# Questions about an antibody Fv designed against a DUF3850 protein

The target is a DUF3850 domain-containing protein from Vibrionaceae.

Target sequence: MKNHMLKIEAQFLTAVLAGKKPFEIRKNDRGYEVGDLVMMSDGSRWAKGKIGYITDYAQKPGYVVFSLEDISGGGV

Starting Fv, with heavy and light chains each numbered sequentially: VH: EVQLVESGGGLVQPGGSLRLSCAASGFTLGNHAMNWVRQAPGKGLEWVSWIFMDGTEIYYADSVKGRFTISRDNAKNSLSLQMNSLRDEDTAVYYCARQEFFGDYVGMDVWGQGTTVTVSS VL: DIQMTQSPSSVSASVGDRVTITCRASQGIYKYLAWYQQKPGKAPKFLIYAASSLYSGVPSRFSGSGSGTDFTLTISSLQPEDFATYYCLQYDEDPYTFGGGTKVEIK

Backbone model:
């Protein structure tokens, strides 16, 4: 099981924490898989979730969209 | 000005317990995942444990699972390692280390100077 | 668990020499590899993240390369302050694991 630690811009993190963006679009340079833990930070706040679904349908070559489940967050 | 300082090391008999502390200054500990890393005399580095910013995700090396407990008190800017059922092979210098983001990658960019644990009869 | 096999275990070199250190992962870890330097009696220092990116303040004579399973740290022209032990660390999967270290000594 892999743990992905990612930078996220503050505006996108705000949307994740508000429940409006339960997904990420990322270059799949590390091999994201269902069940992996994703932890994201903007430098002061953070969110975490598990990958529930992943697809490259209609994406630029090398990019995937994956869902995040059981999202929680914190920080100041 | 960013600093980590470990304390709580000492001499203990096999089967004993110690609690290590790591005090952070110059930064907000709660914005960082944290590590314990140890080094036995004359040996290489061994990763021991990792804890997420809010303490909800915790990982241990197989060698310490069930005996060591990592915890953090973000209000006090401190990290702890409770070590129980100590063995001779736990003798080491114990470092705490801060994890930082570098894009979509991480590294342990700030380390304490270490505290020494000696398990001996 | 991912094993990191680091070689050589030690190397004797002179100031000005090129030194190459390798780490091999027991499975693909992409670029989730860091390098650390440690001098005797001191805490480790962060050198390289993402296999090849230099941490702030690290001299340009240090370089890293690799992706997947095979990784290299190179010191292009060894300086007196570079005599130390070097460790790779994988952080692709828990438990995180260090290589066994490479001691770089004066010839």
């Amino acid at each position: 099981m892999k743990n992905h630690m990612l930078k996220i811009e503050a505006q996108f993190l705000t949307a994740v924490l508000a429940g409006k963006k339960p997904f990420e679009i990322r270059k799949n340079d590390r091999g994201y898989e269902v069940g992996d833990l994703v932890m994201m930070s903007d430098g002061s706040r953070w969110a975490k979730g598990k990958i529930g679904y992943i697809t490259d349908y209609a994406q630029k070559p090398g990019y995937v969209v994956f869902s995040l489940e059981d999202i929680s967050g914190g920080g100041v | 000005e960013v600093q980590l300082v470990e304390s709580g090391g000492g001499l203990v008999q096999p089967g004993g317990s110690l609690r290590l502390s790591c005090a952070a200054s110059g930064f907000t500990l709660g914005n960082h995942a944290m590590n314990w890393v140890r080094q036995a005399p004359g040996k290489g580095l061994e990763w021991v444990s990792w804890i997420f910013m809010d303490g909800t995700e915790i990982y241990y090396a197989d060698s310490v699972k069930g005996r060591f407990t990592i915890s953090r008190d973000n209000a006090k800017n401190s990290l702890s390692l409770q070590m129980n059922s100590l063995r001779d092979e736990d003798t080491a210098v114990y470092y705490c280390a801060r994890q930082e983001f570098f894009g979509d990658y991480v590294g342990m960019d700030v380390w304490g100077q270490g505290t020494t644990v000696t398990v001996s009869s | 668990d991912i094993q990191m096999t680091q070689s050589p275990s030690s190397v004797s070199a002179s100031v000005g020499d090129r030194v190459t250190i390798t780490c091999r992962a027991s499975q693909g870890i992409y670029k989730y590899l860091a390098w650390y330097q440690q001098k005797p009696g001191k805490a480790p220092k962060f050198l390289i993240y993402a296999a090849s990116s230099l941490y702030s303040g690290v001299p340009s004579r240090f370089s890293g390369s690799g992706s997947g399973t095979d990784f290299t740290l190179t010191i292009s022209s060894l300086q007196p302050e570079d005599f130390a032990t070097y460790y790779c660390l994988q952080y692709d999967e828990d438990p995180y694991t260090f290589g066994g270290g490479t001691k770089v000594e004066i010839k």

All structures and binding outcomes here come from computation, and none has been measured.

## Around target W46 and M5

Q: Heavy M53 rests against target W46. Is predicted binding worse or better with M to F at position 53?

A: Neither; it is about the same, and the edit is not kept. The ring reaches target S41 as well as W46, without evident benefit.

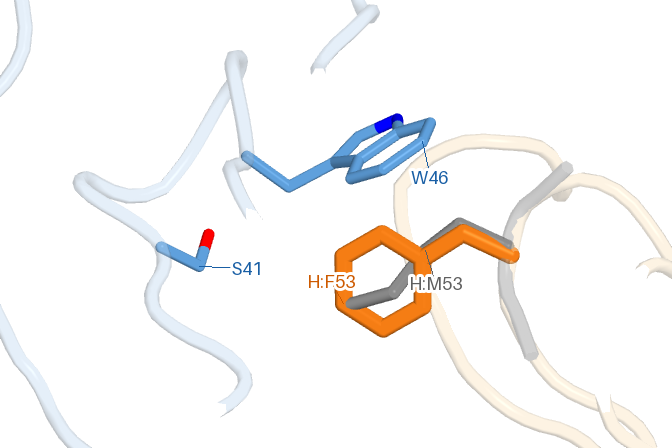
M to F at heavy position 53, with the old side chain gray, the new one orange, and target S41 and W46 blue. In every panel, a dashed line is a polar contact in that particular model; the description keeps to bonds found in a majority of the models.

Q: Heavy F101 contacts target M5, L6 and S41. Which label fits I in place of F at position 101: beneficial, detrimental or neutral?

A: Beneficial, by prediction, making this mutant the best design so far. I101 lies along target M5, L6 and K7, and heavy Y105 gains a hydrogen bond to target D29. A smaller hydrophobic side chain may seat the loop better against this strand.

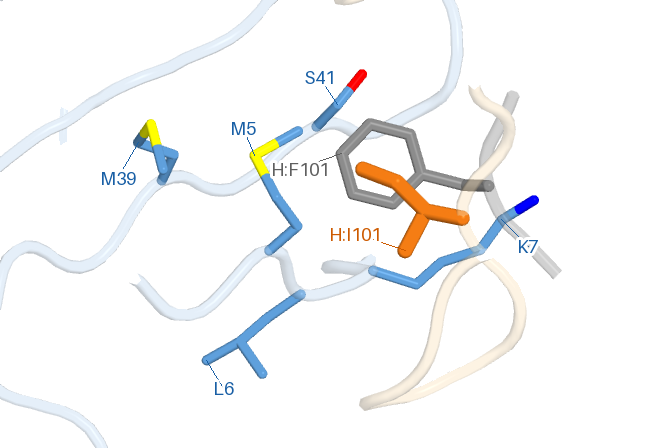
F to I at heavy position 101, with target M5, L6, K7 and S41.

Q: Heavy V106 touches target M5. Would V to I at position 106 hold the target more firmly than the best design so far does?

A: No, less firmly in the model, so valine stays. Isoleucine still meets M5, but heavy Y105 loses its bond to target D29, perhaps because the added bulk nudges the loop.

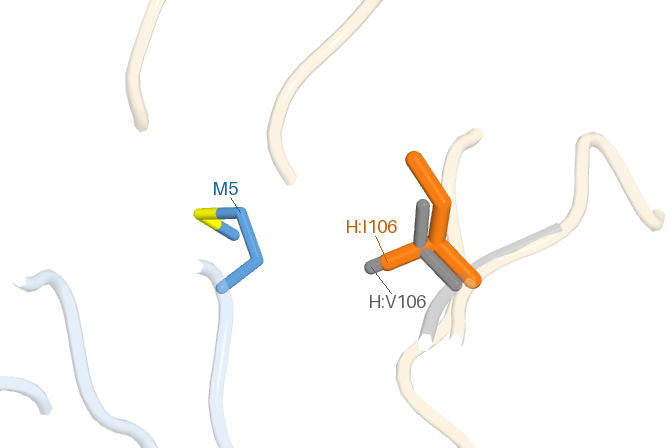
V to I at heavy position 106, beside target M5.

## The CDR1 loops

Q: Light Y32 lies against target R30. Does Y to Q at position 32 help or harm binding?

A: It helps predicted binding and is carried forward. Glutamine only grazes R30, while heavy W50 gains contact with target N3. These contacts do not clearly explain the gain.

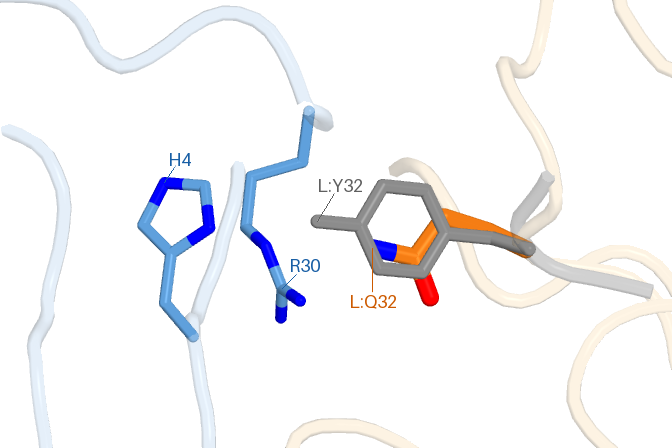
Y to Q at light position 32, with target H4 and R30.

Q: Heavy G30 just brushes target W46. Is G to W at position 30 predicted to strengthen or weaken binding?

A: Neither; predicted binding hardly moves, and glycine stays. Tryptophan contacts target W46, G74 and G75 and adds hydrogen bonds involving backbone. Extra contact near the target's possibly flexible end may be worth little.

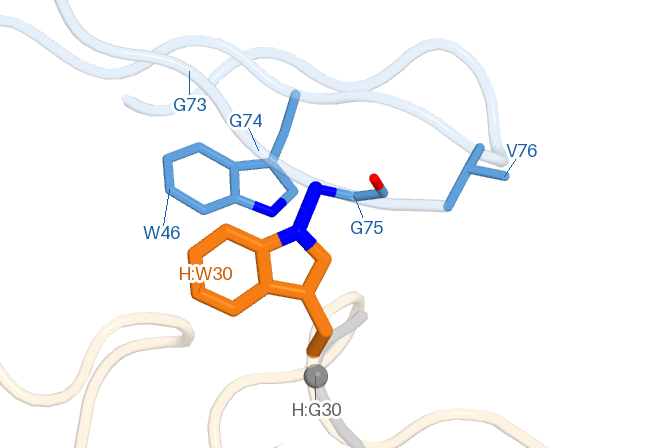
G to W at heavy position 30, with target W46, G74 and G75.

## Heavy CDR2 and CDR3

Q: Heavy F52 sits among target M5, M39, W46 and K48. If we change F to I at position 52, do we lose affinity?

A: No, predicted affinity holds about level, though the edit is not adopted. Isoleucine retains M39 and K48 and trades the others for target L37, suggesting that this patch accepts different hydrophobic shapes.

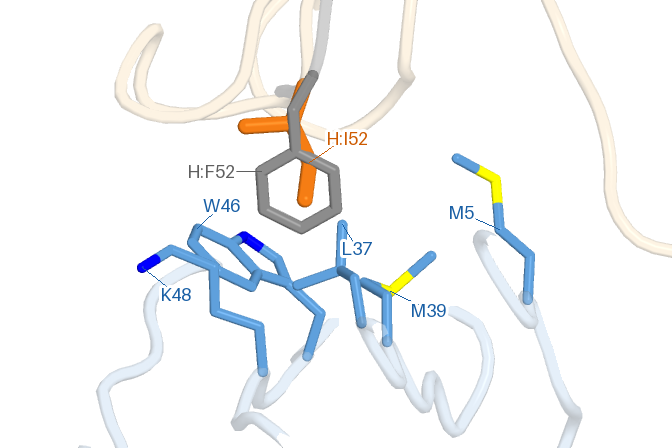
F to I at heavy position 52, with target M5, L37, M39, W46 and K48.

Q: Heavy D104 touches target L6, forms a salt bridge with R26 and hydrogen-bonds through its backbone to R30. Is binding worse or better with D to V at position 104?

A: Far worse, as modelled, and the mutant is dropped. Valine finds no lasting contact, the binder shifts, and heavy W50 and F52 lose target M5. A nonpolar, branched side chain probably suits this charged patch poorly.

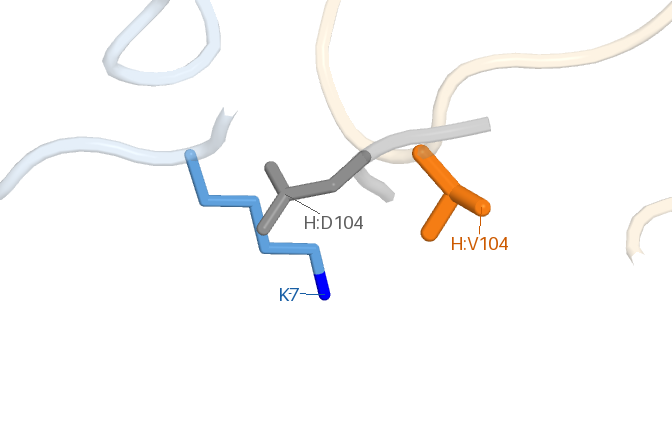
D to V at heavy position 104, with target K7 and the old binder overlaid on the new pose.

Q: Heavy M53 now contacts target M39 and W46. With heavy I101 and light Q32 present, is M to F at position 53 beneficial, detrimental or neutral?

A: Beneficial in this prediction, and the mutant becomes the best design so far. F53 spans target M5, S41 and W46, and the heavy I101 backbone gains a hydrogen bond to target K7. The edit was neutral earlier, so replacing bulky heavy F101 may have opened the way to M5.

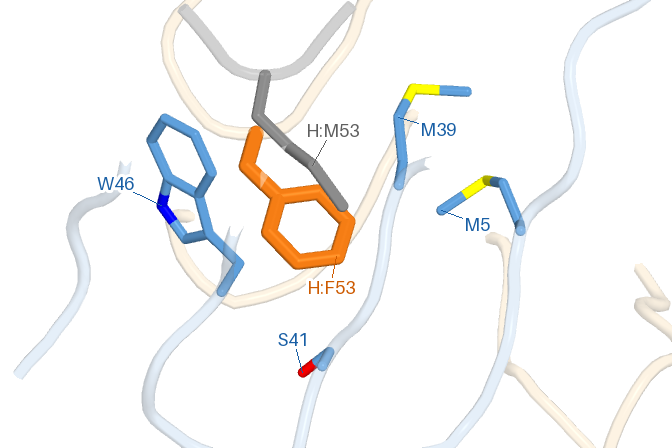
M to F at heavy position 53, with target M5, M39, S41 and W46.

Q: Heavy Y105 hydrogen-bonds to target D29. Would Y to K at position 105 leave the target more firmly bound?

A: No, far less firmly by prediction, so tyrosine stays. Lysine settles on no partner, and heavy F53 loses target M5 and S41. Although D29 is acidic, the target's nearby arginines may make a positive charge unwelcome.

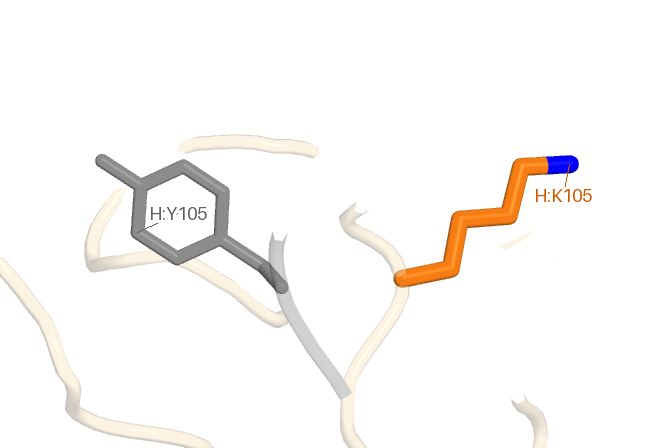
Y to K at heavy position 105, with the old binder overlaid on the new pose and no target residue near enough to draw.

Q: Heavy T56 hydrogen-bonds to target K48. Plainly, does T to E at position 56 help or harm predicted binding?

A: Neither, really, and threonine stays. Glutamate scarcely reaches K48, but heavy D54 forms a salt bridge with that lysine, possibly offsetting the lost bond.

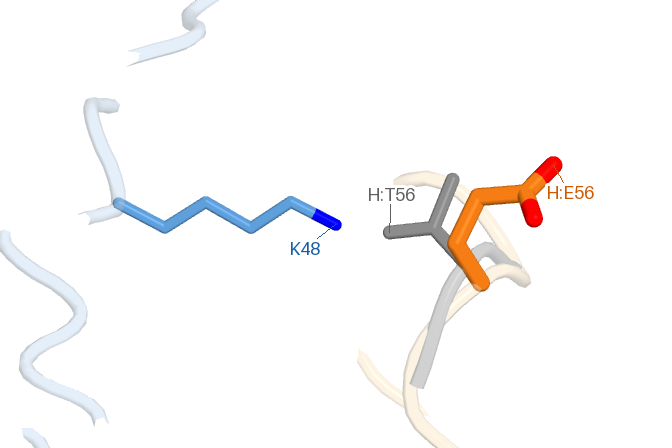
T to E at heavy position 56, beside target K48.

Q: Heavy Q99 makes only glancing contact with target M5. Is Q to V at position 99 expected to strengthen or weaken binding?

A: Neither; expected binding is much the same, and the edit is set aside. Valine meets M5, and light Y96 gains a hydrogen bond to target N3. The contacts leave the lack of benefit unexplained.

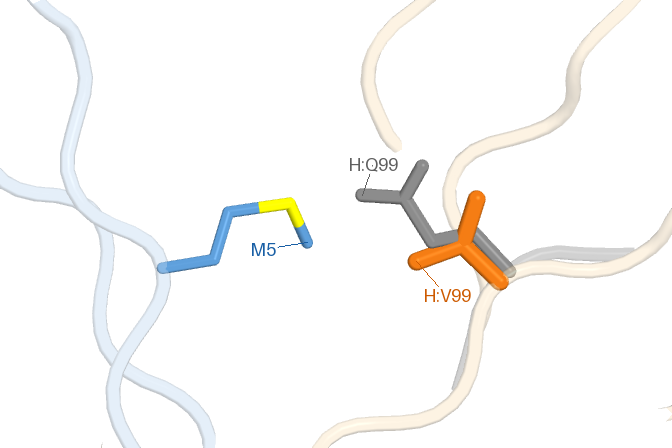
Q to V at heavy position 99, beside target M5.

Q: Heavy T56 offers its hydroxyl to target K48. Does T to S at position 56 cost affinity?

A: No, computed affinity is kept, though the edit is not. Serine preserves the hydrogen bond, so threonine's methyl group seems dispensable.

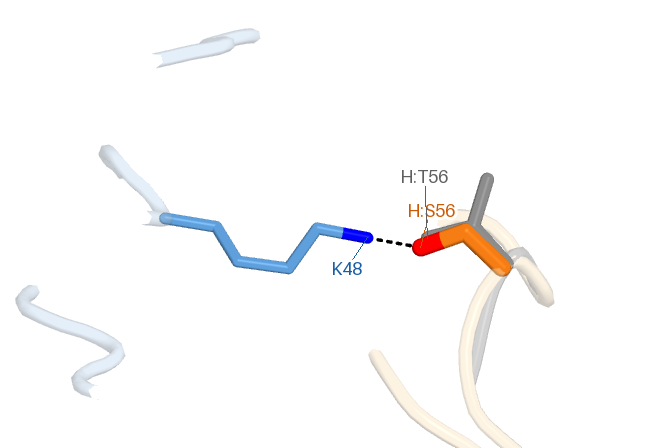
T to S at heavy position 56, beside target K48.

## Around target K7, M5, D29 and K48

Q: Heavy G103 and target K7 share a backbone-to-backbone hydrogen bond. Is binding worse or better with G to W at position 103?

A: Predicted binding is far worse, so glycine stays. Tryptophan leans on K7, but the backbone bonds to it from heavy positions 101 and 103 disappear. Glycine probably permits a close approach or turn that a large side chain prevents.

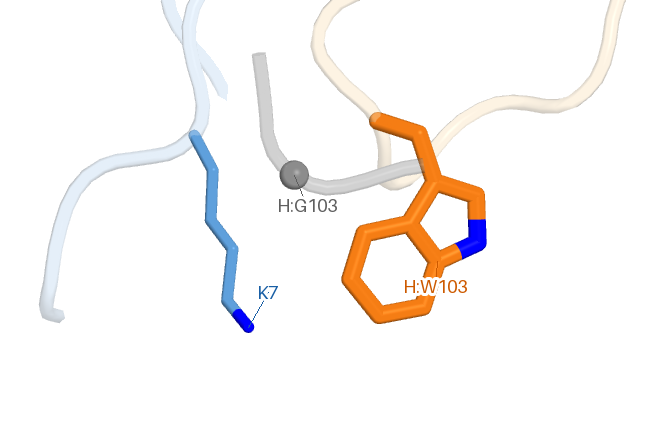
G to W at heavy position 103, with target K7 and the old binder overlaid on the new pose.

Q: Heavy V106 now only skims target M5. With light Q32 and heavy F53 present, is V to I at position 106 beneficial, detrimental or neutral?

A: Neutral in the model, and valine remains. Isoleucine gains contact with M5 while heavy A33 and W50 lose it. Together with the earlier setback, this suggests that extra bulk here displaces other contacts.

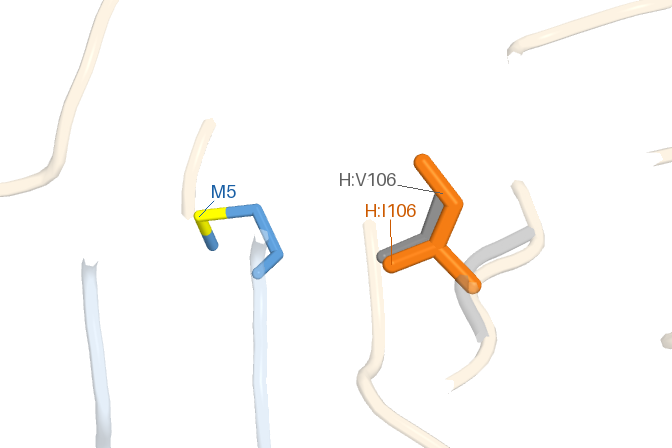
V to I at heavy position 106, beside target M5.

Q: Heavy D104 engages target L6, R26 and R30, but sits near the like charge of target D29. Would D to S at position 104 give a firmer hold than the best design so far?

A: No, the predicted hold is about as firm, and aspartate stays. Serine loses the R26 salt bridge but hydrogen-bonds to D29 and keeps the backbone bond to R30, while heavy E100 pairs with target K7. Given the valine result, a small polar side chain seems to matter more than charge.

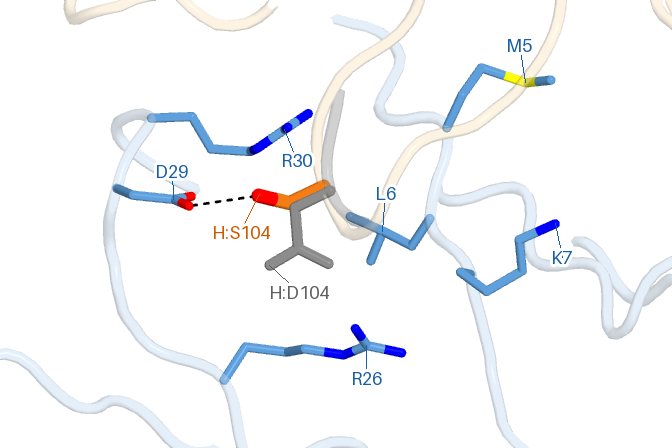
D to S at heavy position 104, with target L6, K7, R26, D29 and R30.

Q: Heavy Y105 has its hydrogen bond to target D29. Does Y to R at position 105 help or harm binding?

A: It greatly harms predicted binding and is discarded. Like lysine, arginine makes no stable contact, and heavy I101 loses target L6. A long, positive side chain apparently cannot replace the ring and its hydroxyl.

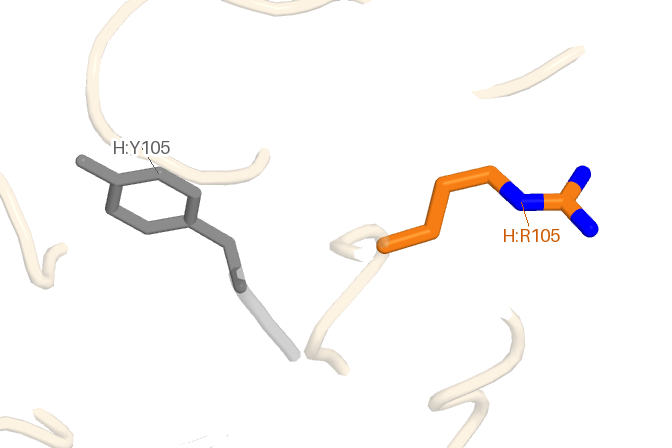
Y to R at heavy position 105, with the old binder overlaid on the new pose and no target residue near enough to draw.

Q: Heavy E57 touches target L37 and forms a salt bridge with K48. Is E to R at position 57 predicted to strengthen or weaken binding?

A: It is predicted to weaken it, so glutamate stays. Arginine retains only L37. Heavy D54 pairs with K48 instead, but that probably cannot make up for reversing a charge beside the lysine.

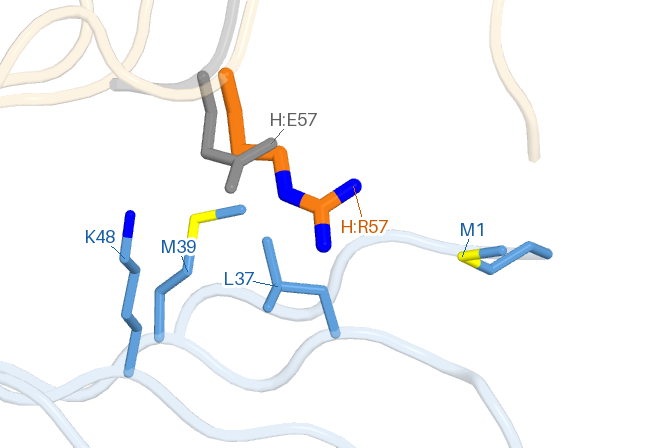
E to R at heavy position 57, with target L37, M39 and K48.

Q: Heavy G103 bonds to the backbone of target K7. If we change G to I at position 103, do we lose affinity?

A: Yes, predicted affinity falls, and the mutant is dropped. Isoleucine loses that bond and hardly meets target M5, while heavy Y59 loses its bond to target N3. Again, the loop seems to have little room for bulk here.

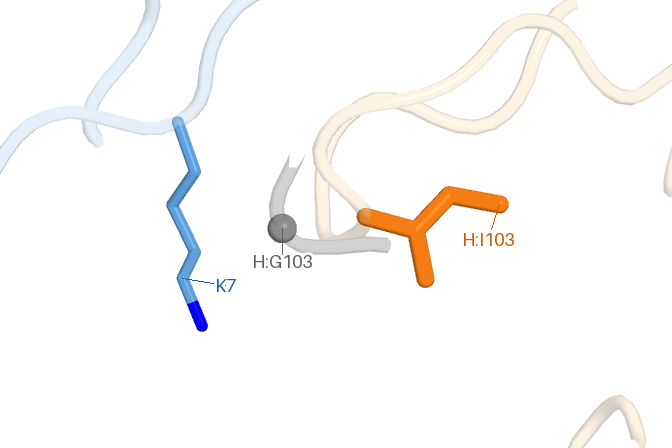
G to I at heavy position 103, beside target K7.

## The whole interface

The best design overall carries F to I at heavy position 101, Y to Q at light position 32 and M to F at heavy position 53. It is predicted to bind far better than the start, with a confidently modelled interface.

Its sequence: VH: EVQLVESGGGLVQPGGSLRLSCAASGFTLGNHAMNWVRQAPGKGLEWVSWIFFDGTEIYYADSVKGRFTISRDNAKNSLSLQMNSLRDEDTAVYYCARQEIFGDYVGMDVWGQGTTVTVSS VL: DIQMTQSPSSVSASVGDRVTITCRASQGIYKQLAWYQQKPGKAPKFLIYAASSLYSGVPSRFSGSGSGTDFTLTISSLQPEDFATYYCLQYDEDPYTFGGGTKVEIK

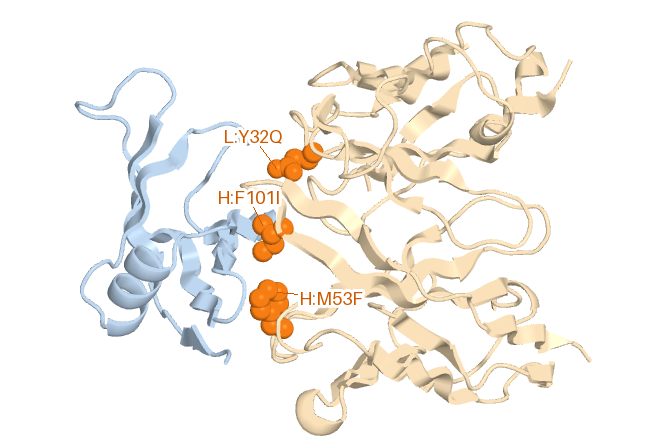
The whole final complex, with the target pale blue, the binder pale orange and side chains that differ from the start as orange spheres.

Q: What does this target want from a binder?

A: The predictions favor hydrophobic cover over target M5, M39 and W46, supplied by heavy W50, F52 and F53, with isoleucine tolerated at 52. Along target M5 to K7, they favor isoleucine over phenylalanine at heavy 101, and glycine at heavy 103 for backbone pairing.

Around that core, they favor a small polar residue at heavy 104, tyrosine at heavy 105 facing target D29, glutamate at heavy 57 facing target K48, and glutamine over tyrosine at light 32. Heavy Y59, light Y30 and light D92 also contact the target, though no mutant tests them.

The predictions argue against bulk at heavy 103, valine at heavy 104, and positive charge at heavy 57 or 105. Larger side chains at heavy 30 or 106 bring no predicted gain.